The target was a winged helix-turn-helix transcriptional regulator from an unclassified Sphingobium.

Target sequence: MRQVLFGVLSVVSANPGINQANVGRVLGIARPNMVALVTELTGHGWVERHADNVDRRAFALNLTAAGEQALTRALDLIKEHEEHMLRGLNASDRRTLIKLLARIETRADGT

Starting nanobody (VHH), numbered sequentially along the chain: EVQLVESGGGLVQAGGSLRLSCAASGRTSRTSRMGWFRQAPGKERTFVARILLSTGNIYYADSVKGRFTISRDNAKNTVYLQMNSLKPEDTAIYYCAAFAQIGVALLERYWGQGTQVTVSS

Structure prediction before any mutation:
């Protein structure tokens, strides 16, 4: 899956019923390129379009069953990559790393 | 962090019914949708149903339409899967999934531990 397609699936999943134009605004993608991406996603059977109840010219986007599976598969691959990169750290070490990063705050007084 | 706990799995004869529950806890305020996936022996995990928590919109895989019903109890942060007219091919581990919005284009996915459903002929 190309990264831009994953990006569109992620935005649609996080914002169910989002219209195509707003996906483009969120991702910084011009309207003609959004049309092509949505056409590609519908061609894969991952996204379906519905007429927007408020604006007939807009399409509301949702994931299909195949889209839900494709997104889940991509997220599993990302998790596998993260586990590989972090394989020397157990769960406790990873929580400690997150805590240490959080302590690096721009608003801390004194060093 | 969202924790998901499934229950309600078991052994049932073909044509029977089961009701699965998935209780969500932790930081659930960002959860945009919840749903069910299943994994049959030797196969990948596949989509079953989902519900959008904001609108209540529901979507089913074709293989379960008319037989399965997903629902939500808003007061308890719990989703249900009512499974009717069960067939041997519905035998699988059923996993609850939650998708939390953590940014404008960012989401996290959480799985439960799974609950076994076995349908005997």
């Amino acid at each position: 899956m190309r990264q831009v397609l994953f990006g569109v699936l992620s935005v649609v999943s996080a914002n169910p019923g989002i219209n195509q134009a707003n996906v483009g605004r969120v991702l910084g993608i011009a309207r003609p390129n959004m049309v092509a991406l949505v056409t590609e996603l519908t061609g894969h059977g991952w996204v379906e379009r519905h007429a927007d109840n408020v604006d007939r010219r807009a399409f509301a986007l949702n994931l299909t069953a195949a889209g839900e599976q494709a997104l889940t598969r991509a997220l599993d691959l990302i998790k596998e990559h993260e586990e590989h990169m972090l394989r020397g750290l157990n769960a406790s070490d990873r929580r400690t790393l997150i805590k240490l990063l959080a302590r690096i705050e721009t608003r801390a007084d004194g060093t | 962090e969202v924790q998901l706990v499934e229950s309600g799995g078991g052994l049932v004869q073909a044509g029977g019914s089961l009701r699965l529950s998935c209780a969500a806890s932790g930081r659930t305020s960002r959860t945009s949708r919840m749903g069910w996936f299943r994994q049959a022996p030797g196969k990948e995990r596949t989509f079953v149903a989902r519900i959008l928590l904001s609108t209540g919109n529901i979507y089913y895989a074709d293989s379960v339409k008319g037989r399965f019903t997903i629902s939500r109890d808003n007061a308890k942060n719990t989703v249900y899967l009512q499974m009717n007219s069960l067939k041997p091919e519905d035998t699988a581990i059923y996993y609850c999934a939650a998708f939390a919005q953590i940014g404008v284009a960012l989401l996290e996915r959480y799985w439960g531990q799974g609950t076994q459903v076995t349908v005997s002929s």

All structures and binding outcomes described here were predicted by computation, and none was measured.

The R109P mutant showed a loss of predicted affinity against the starting design, which served as the reference. In the binder's CDR3, R109 had rested against target L75 and formed a salt bridge with target D76. With proline there, the binder could not be placed reliably on the target. Proline restricts the backbone and lacks an amide hydrogen, so it may have distorted the end of the loop. The change was dropped.

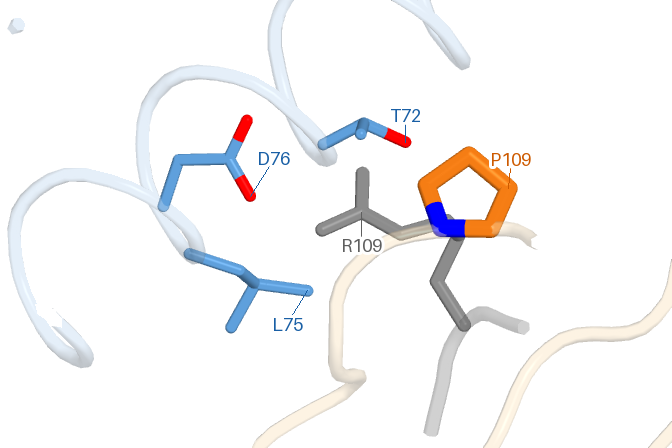
R109P is shown near target T72, L75 and D76, with the old side chain in gray, the new one in orange and target residues in blue. Here and below, any dashes link polar atoms that lie close in one sampled model; the text goes by what most predictions agree on, which may be fewer bonds.

Modeling suggested that, with R33H and Q101I, the binder lost affinity. R33 in CDR1 had lain against target S13, hydrogen-bonded to it and formed a salt bridge with target E68, whereas Q101 in CDR3 had only grazed target A14. No dependable complex emerged for the mutant. Histidine is shorter than arginine and mostly uncharged, making it a likely poor partner for E68, but the effects of the two changes could not be separated. Neither was kept.

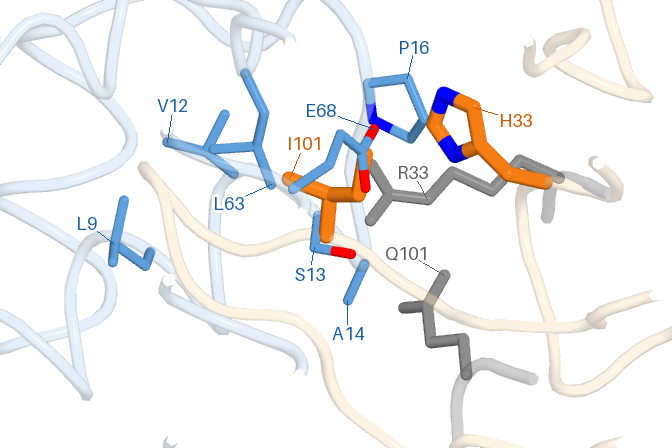
R33H and Q101I are overlaid on the earlier design's pose, near target S13, A14 and E68.

When the binder carried R50L and L52D, its predicted affinity fell. Both positions lie in CDR2, where R50 had formed another salt bridge with target E68 and L52 had covered target P16. The mutant's binding mode was uncertain. Either change could have been responsible, since leucine cannot pair with a carboxylate and aspartate would bring a negative charge to a nonpolar proline ring. The reference stood.

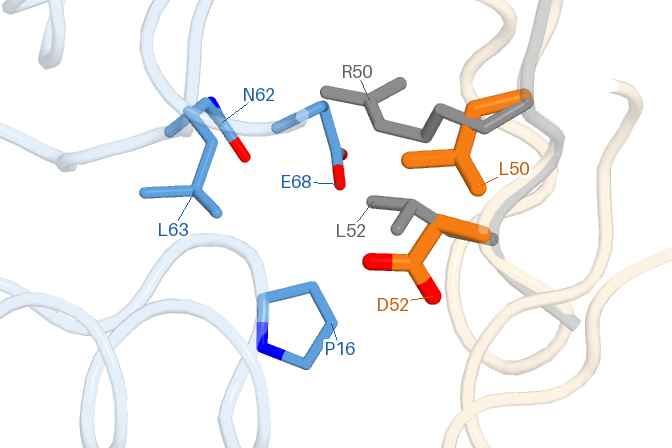
R50L and L52D are overlaid on the earlier design's pose, near target P16, L63 and E68.

The combination of R50N and Y59F appeared detrimental to modeled binding. It removed the charge that binder R50 had offered target E68, along with the hydroxyl of Y59, a CDR2 residue that had lain against target T64 and A65. No convincing pose was found. Because phenylalanine preserves the aromatic ring, the missing salt bridge seemed the likelier cause, although this mutant did not isolate it. Both changes were discarded.

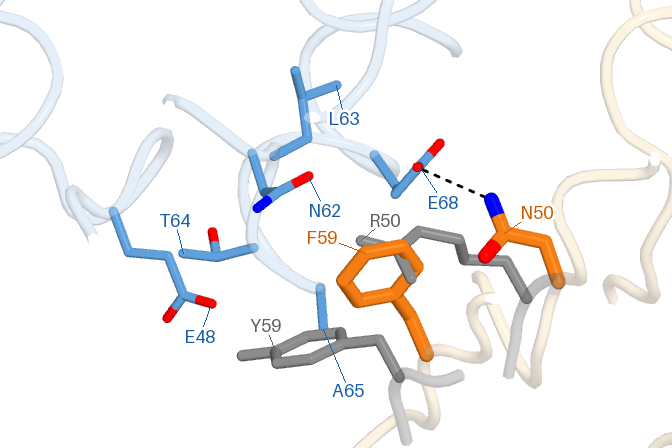
R50N and Y59F are shown with target T64, A65 and E68.

Within the binder, the R33T change decreased predicted affinity and was not retained. The complex became too uncertain for new contacts to be assigned, but this time the loss could be traced to position 33 alone. Threonine can form hydrogen bonds, yet it probably lacked the reach and charge with which arginine had engaged target S13 and E68 together.

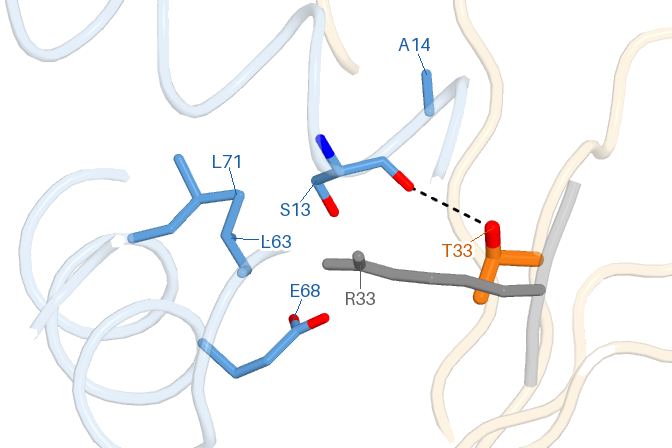
R33T is shown with target S13, A14 and E68.

According to the prediction, L52Q and L106I left the binder holding the target more tightly. Binder Q52 preserved leucine's contact with target P16 and added a hydrogen bond to the backbone of target A14. Binder R33 and R50 also gained hydrogen bonds to the target backbone, at S13 and L63 respectively. Neither leucine nor isoleucine at CDR3 position 106 made a consistent contact at this stage. Glutamine plausibly suited a site where a helix gives way to a loop and exposes backbone groups, though I106 may have helped indirectly. This mutant became the reference.

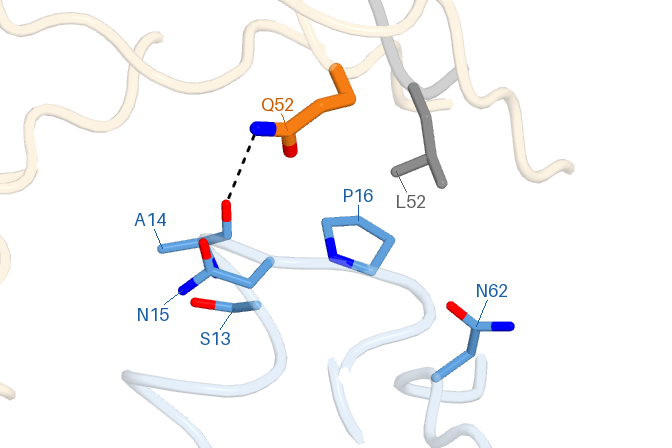
L52Q is shown with target S13, A14, N15 and P16.

The mutant with R50K and Q101P showed a large loss of predicted affinity. In the reference, binder R50 had engaged both target E68 and the backbone of target L63, while binder Q101 had rested on target A14. The mutant had no well-defined position on the target. Lysine keeps the charge but lacks arginine's broad hydrogen-bonding group, and proline might have bent CDR3, so either could have done the damage. Neither was carried forward.

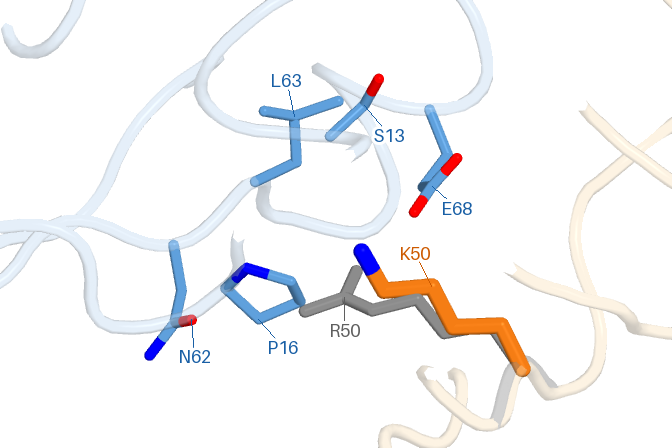
R50K is overlaid on the earlier design's pose, near target L63 and E68.

Modeling suggested that, with R109L, the binder gained affinity. Leucine gave up the salt bridge to target D76 but lay against target T72 as well as L75. Around it, binder F99 gained contact with target T72, binder L107 reached target L75, and framework W111 hydrogen-bonded to target D76. Binder R50 lost its bond to the backbone of target L63. This helical surface apparently rewarded nonpolar packing more than the charge pair, which suggested that the earlier R109P loss had owed more to proline than to the absence of arginine. L109 joined the reference.

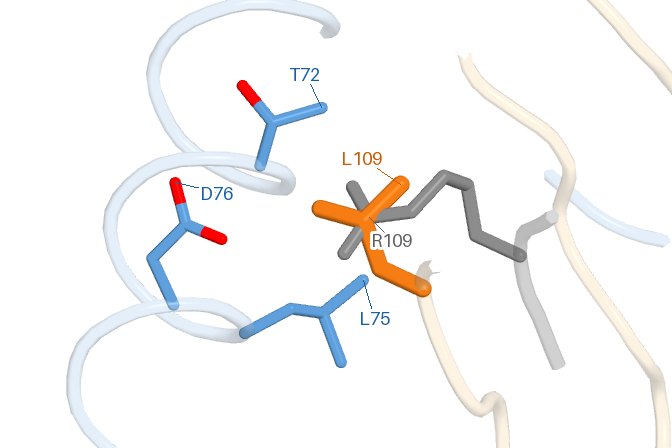
R109L is shown with target T72, L75 and D76.

When the binder carried R33H and A105T, its computed affinity fell sharply, and no trustworthy pose remained. Histidine again replaced the arginine that had linked target S13 and E68. In CDR3, A105 had only brushed target G7, S10, V11 and L27, and a branched threonine may have crowded that space. The loss was consistent with the earlier results at position 33, although the share due to T105 was unknown. The reference was unchanged.

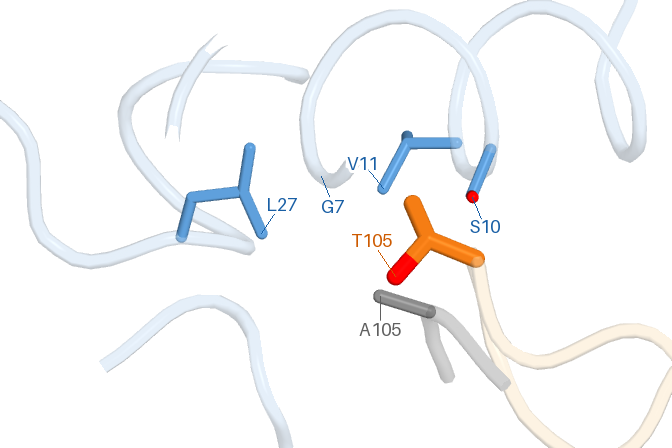
A105T is overlaid on the earlier design's pose, near target G7, S10, V11 and L27.

Together, Y59L and F99Y appeared beneficial to predicted binding. Binder L59 maintained the contact with target T64 and also met target E68. In CDR3, F99 had lain against target T72 and L75, and Y99 stayed on L75 while hydrogen-bonding to T72. Tyrosine seemed well matched to this pairing of a nonpolar and a hydroxyl-bearing residue, but neither change was tested alone. In the framework, T46 and F47 stopped packing against target Q69, and the backbone of R45 gained a hydrogen bond to it. Binder E108 also came near the like charge of target E82, a possible cost. Both changes entered the reference.

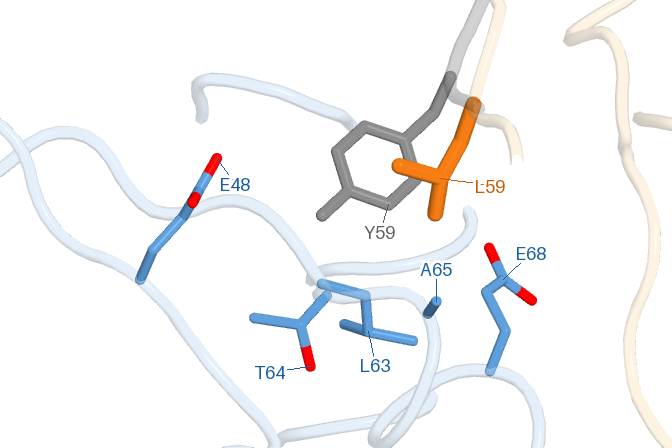
Y59L is shown with target T64, A65 and E68.

The mutant with R50N and L107Y suffered a large loss of predicted affinity. Binder N50 still hydrogen-bonded to target E68, but arginine's salt bridge and packing were gone. In CDR3, Y107 retained leucine's contacts with target S10 and L75 and extended to target A14, while binder Q52 lost its bond to the A14 backbone. A neutral hydrogen bond may have been a poor substitute for the charge pair, or the larger ring may have disturbed its neighbors. Binder E108 no longer lay close to target E82, but this evidently did not compensate. The mutant was set aside.

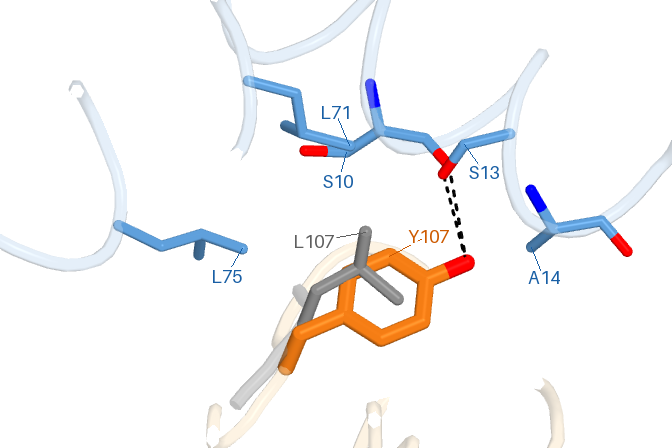
L107Y is shown with target S10, A14 and L75.

Modeling suggested that, with R50Y and Y110G, the binder lost much of its affinity. Its placement on the target could not be resolved. Tyrosine at position 50 offered bulk but no positive charge to target E68. Y110 in CDR3 had made only glancing contact with target K79, though a flexible glycine there might have loosened the loop. Neither change was adopted.

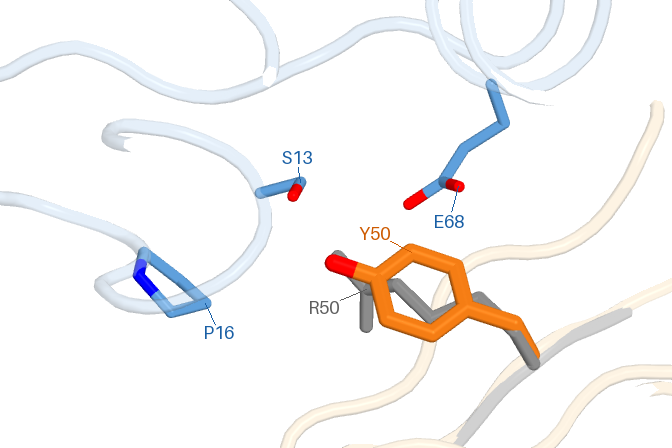
R50Y is overlaid on the earlier design's pose, near target S13, P16 and E68.

When the binder carried Q101R, its predicted affinity held roughly steady. Whereas glutamine had scarcely reached target A14, arginine hydrogen-bonded to the A14 backbone and to target N15. The backbone of binder V104 also bonded to N15, and binder A105 settled against target S10 and V11. In exchange, binder Q52 lost its bond to target A14, and binder L107 left target S10 and L75. The gains and losses seemed to cancel, and the reference kept Q101.

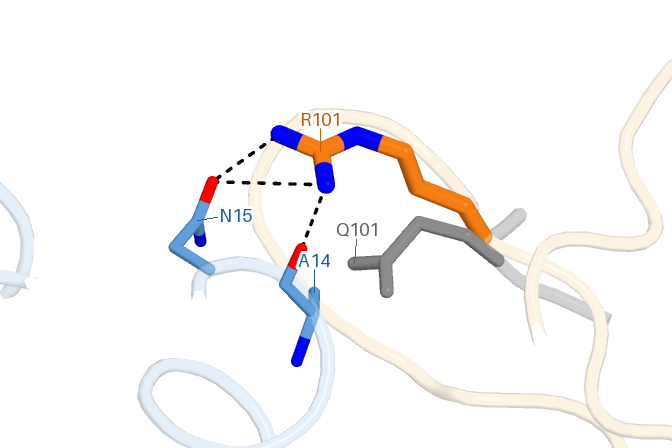
Q101R is shown with target A14 and N15.

The pairing of R33H and L59Y appeared strongly detrimental to modeled binding and yielded no credible complex. Restoring the original tyrosine removed the leucine that had touched target T64 and E68. Earlier references had accommodated Y59, however, so suspicion fell mainly on histidine and the loss of the salt bridge between binder R33 and target E68. The reference stayed as it was.

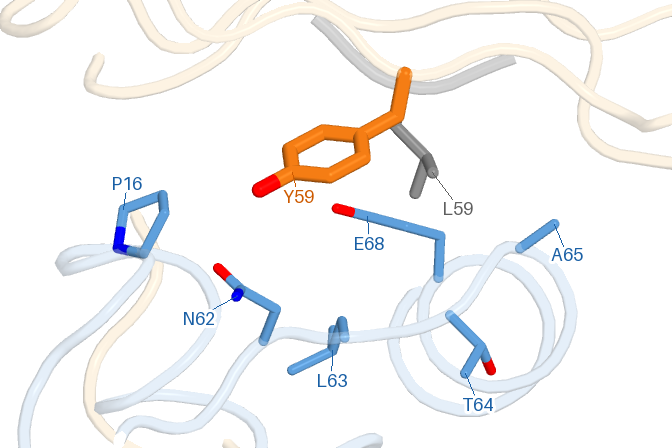
L59Y is overlaid on the earlier design's pose, near target T64, A65 and E68.

Within the binder, the R33G and L59F changes greatly decreased predicted affinity. Glycine left no side chain to reach target S13 or E68, and phenylalanine put a larger ring where leucine had met target T64 and E68. With no reliable structure to inspect, position 33 was the more plausible cause, although F59 could have contributed. Both changes were abandoned.

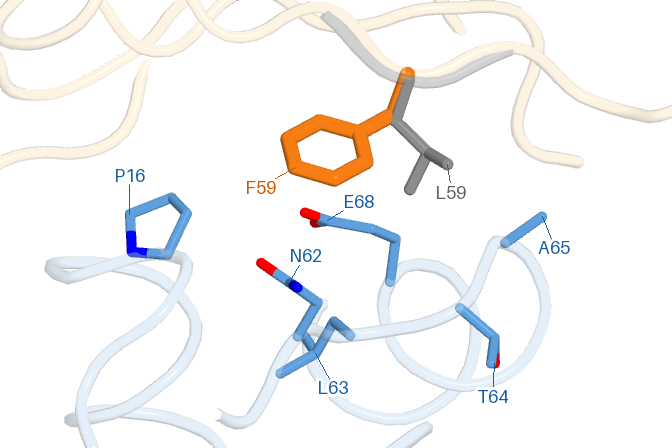
L59F is overlaid on the earlier design's pose, near target T64, A65 and E68.

By the same kind of prediction, R33E left the binder holding the target far less tightly. This single change reversed the charge of the residue that had engaged target S13 and E68, and the binder no longer adopted a clear pose. Repulsion between the new glutamate and target E68 was a reasonable inference. The reference kept R33.

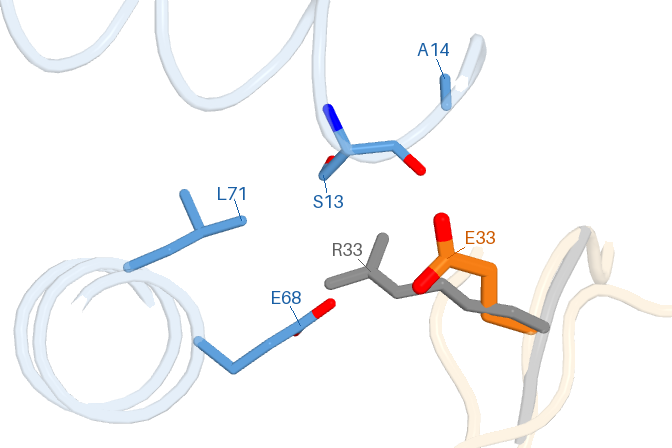
R33E is overlaid on the earlier design's pose, near target S13 and E68.

The mutant with R33K and Q101R showed a gain in predicted affinity. Binder K33 no longer packed against target S13, but it preserved the hydrogen bond to that residue and the salt bridge with target E68. Binder R101 bonded to target N15 and the A14 backbone as before, and now also rested against A14. Binder Q52, which had simply lost its backbone partner with Q101R alone, found another in target S13. Again, binder V104 bonded to target N15, binder A105 met target S10, and binder L107 left target S10 and L75. Since Q101R alone had been neutral, lysine seemed to tip the balance in its presence, perhaps by leaving room for Q52 near S13. R33K was not tested alone. Both changes were kept.

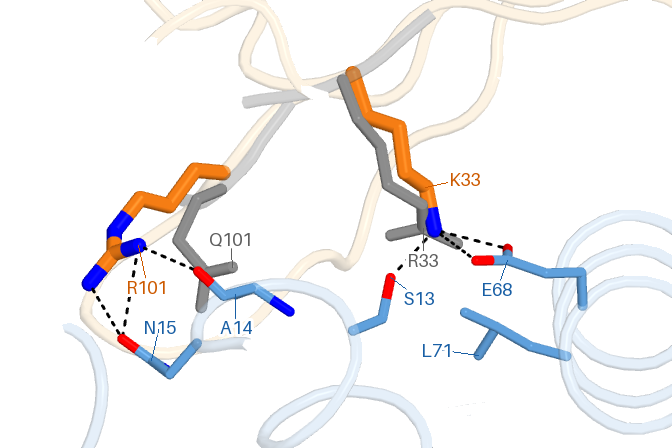
R33K and Q101R are shown with target S13, A14, N15 and E68.

This mutant was the best design overall, carrying R33K, L52Q, Y59L, F99Y, Q101R, L106I and R109L. Its interface was modeled with confidence, and it was predicted to bind far better than the starting design.

Final sequence: EVQLVESGGGLVQAGGSLRLSCAASGRTSRTSKMGWFRQAPGKERTFVARIQLSTGNILYADSVKGRFTISRDNAKNTVYLQMNSLKPEDTAIYYCAAYARIGVAILELYWGQGTQVTVSS

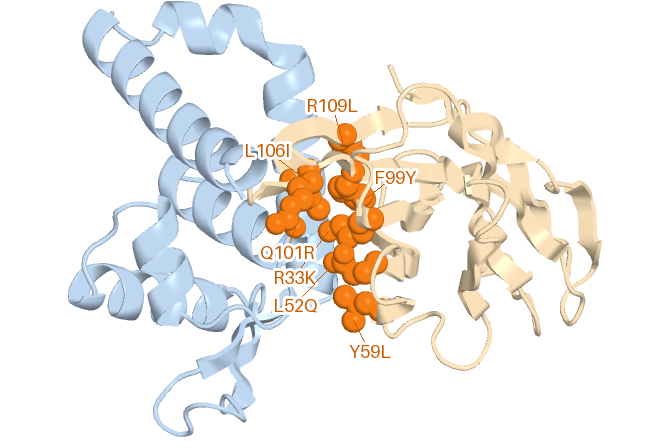
The whole final complex is shown with the target in pale blue, the binder in pale orange and the side chains that differ from the start as orange spheres.

Above all, the predictions favored long, positively charged side chains at binder positions 33 and 50, both facing target E68. Position 33 accepted arginine, or lysine alongside R101, each of which also bonded to target S13. Position 50 was best left as arginine, although every replacement there had come with a second change.

Around target S13 to P16, the predictions favored long polar side chains able to reach the backbone, as Q52 and R101 did. Small or aliphatic CDR3 residues covered the nearby surface: V104 on target V26, A105 on target S10 and V11, and L107 on target F6. By the final design, binder I106 also lay against target S13 and A14 and shared a backbone hydrogen bond with target S10.

From target T64 to K79, the preference was largely for nonpolar and aromatic side chains, namely L109 on target L75 and the jointly introduced L59 and Y99 at target T64 and T72. The unchanged framework supported this face through the rings of F37, F47 and W111 and a salt bridge from E44 to target R73. The predictions disfavored short, neutral or acidic residues at binder position 33 and proline at 109. With less certainty, because the changes were paired, they also argued against D52, I101, P101, T105, Y107 and G110 in the binder.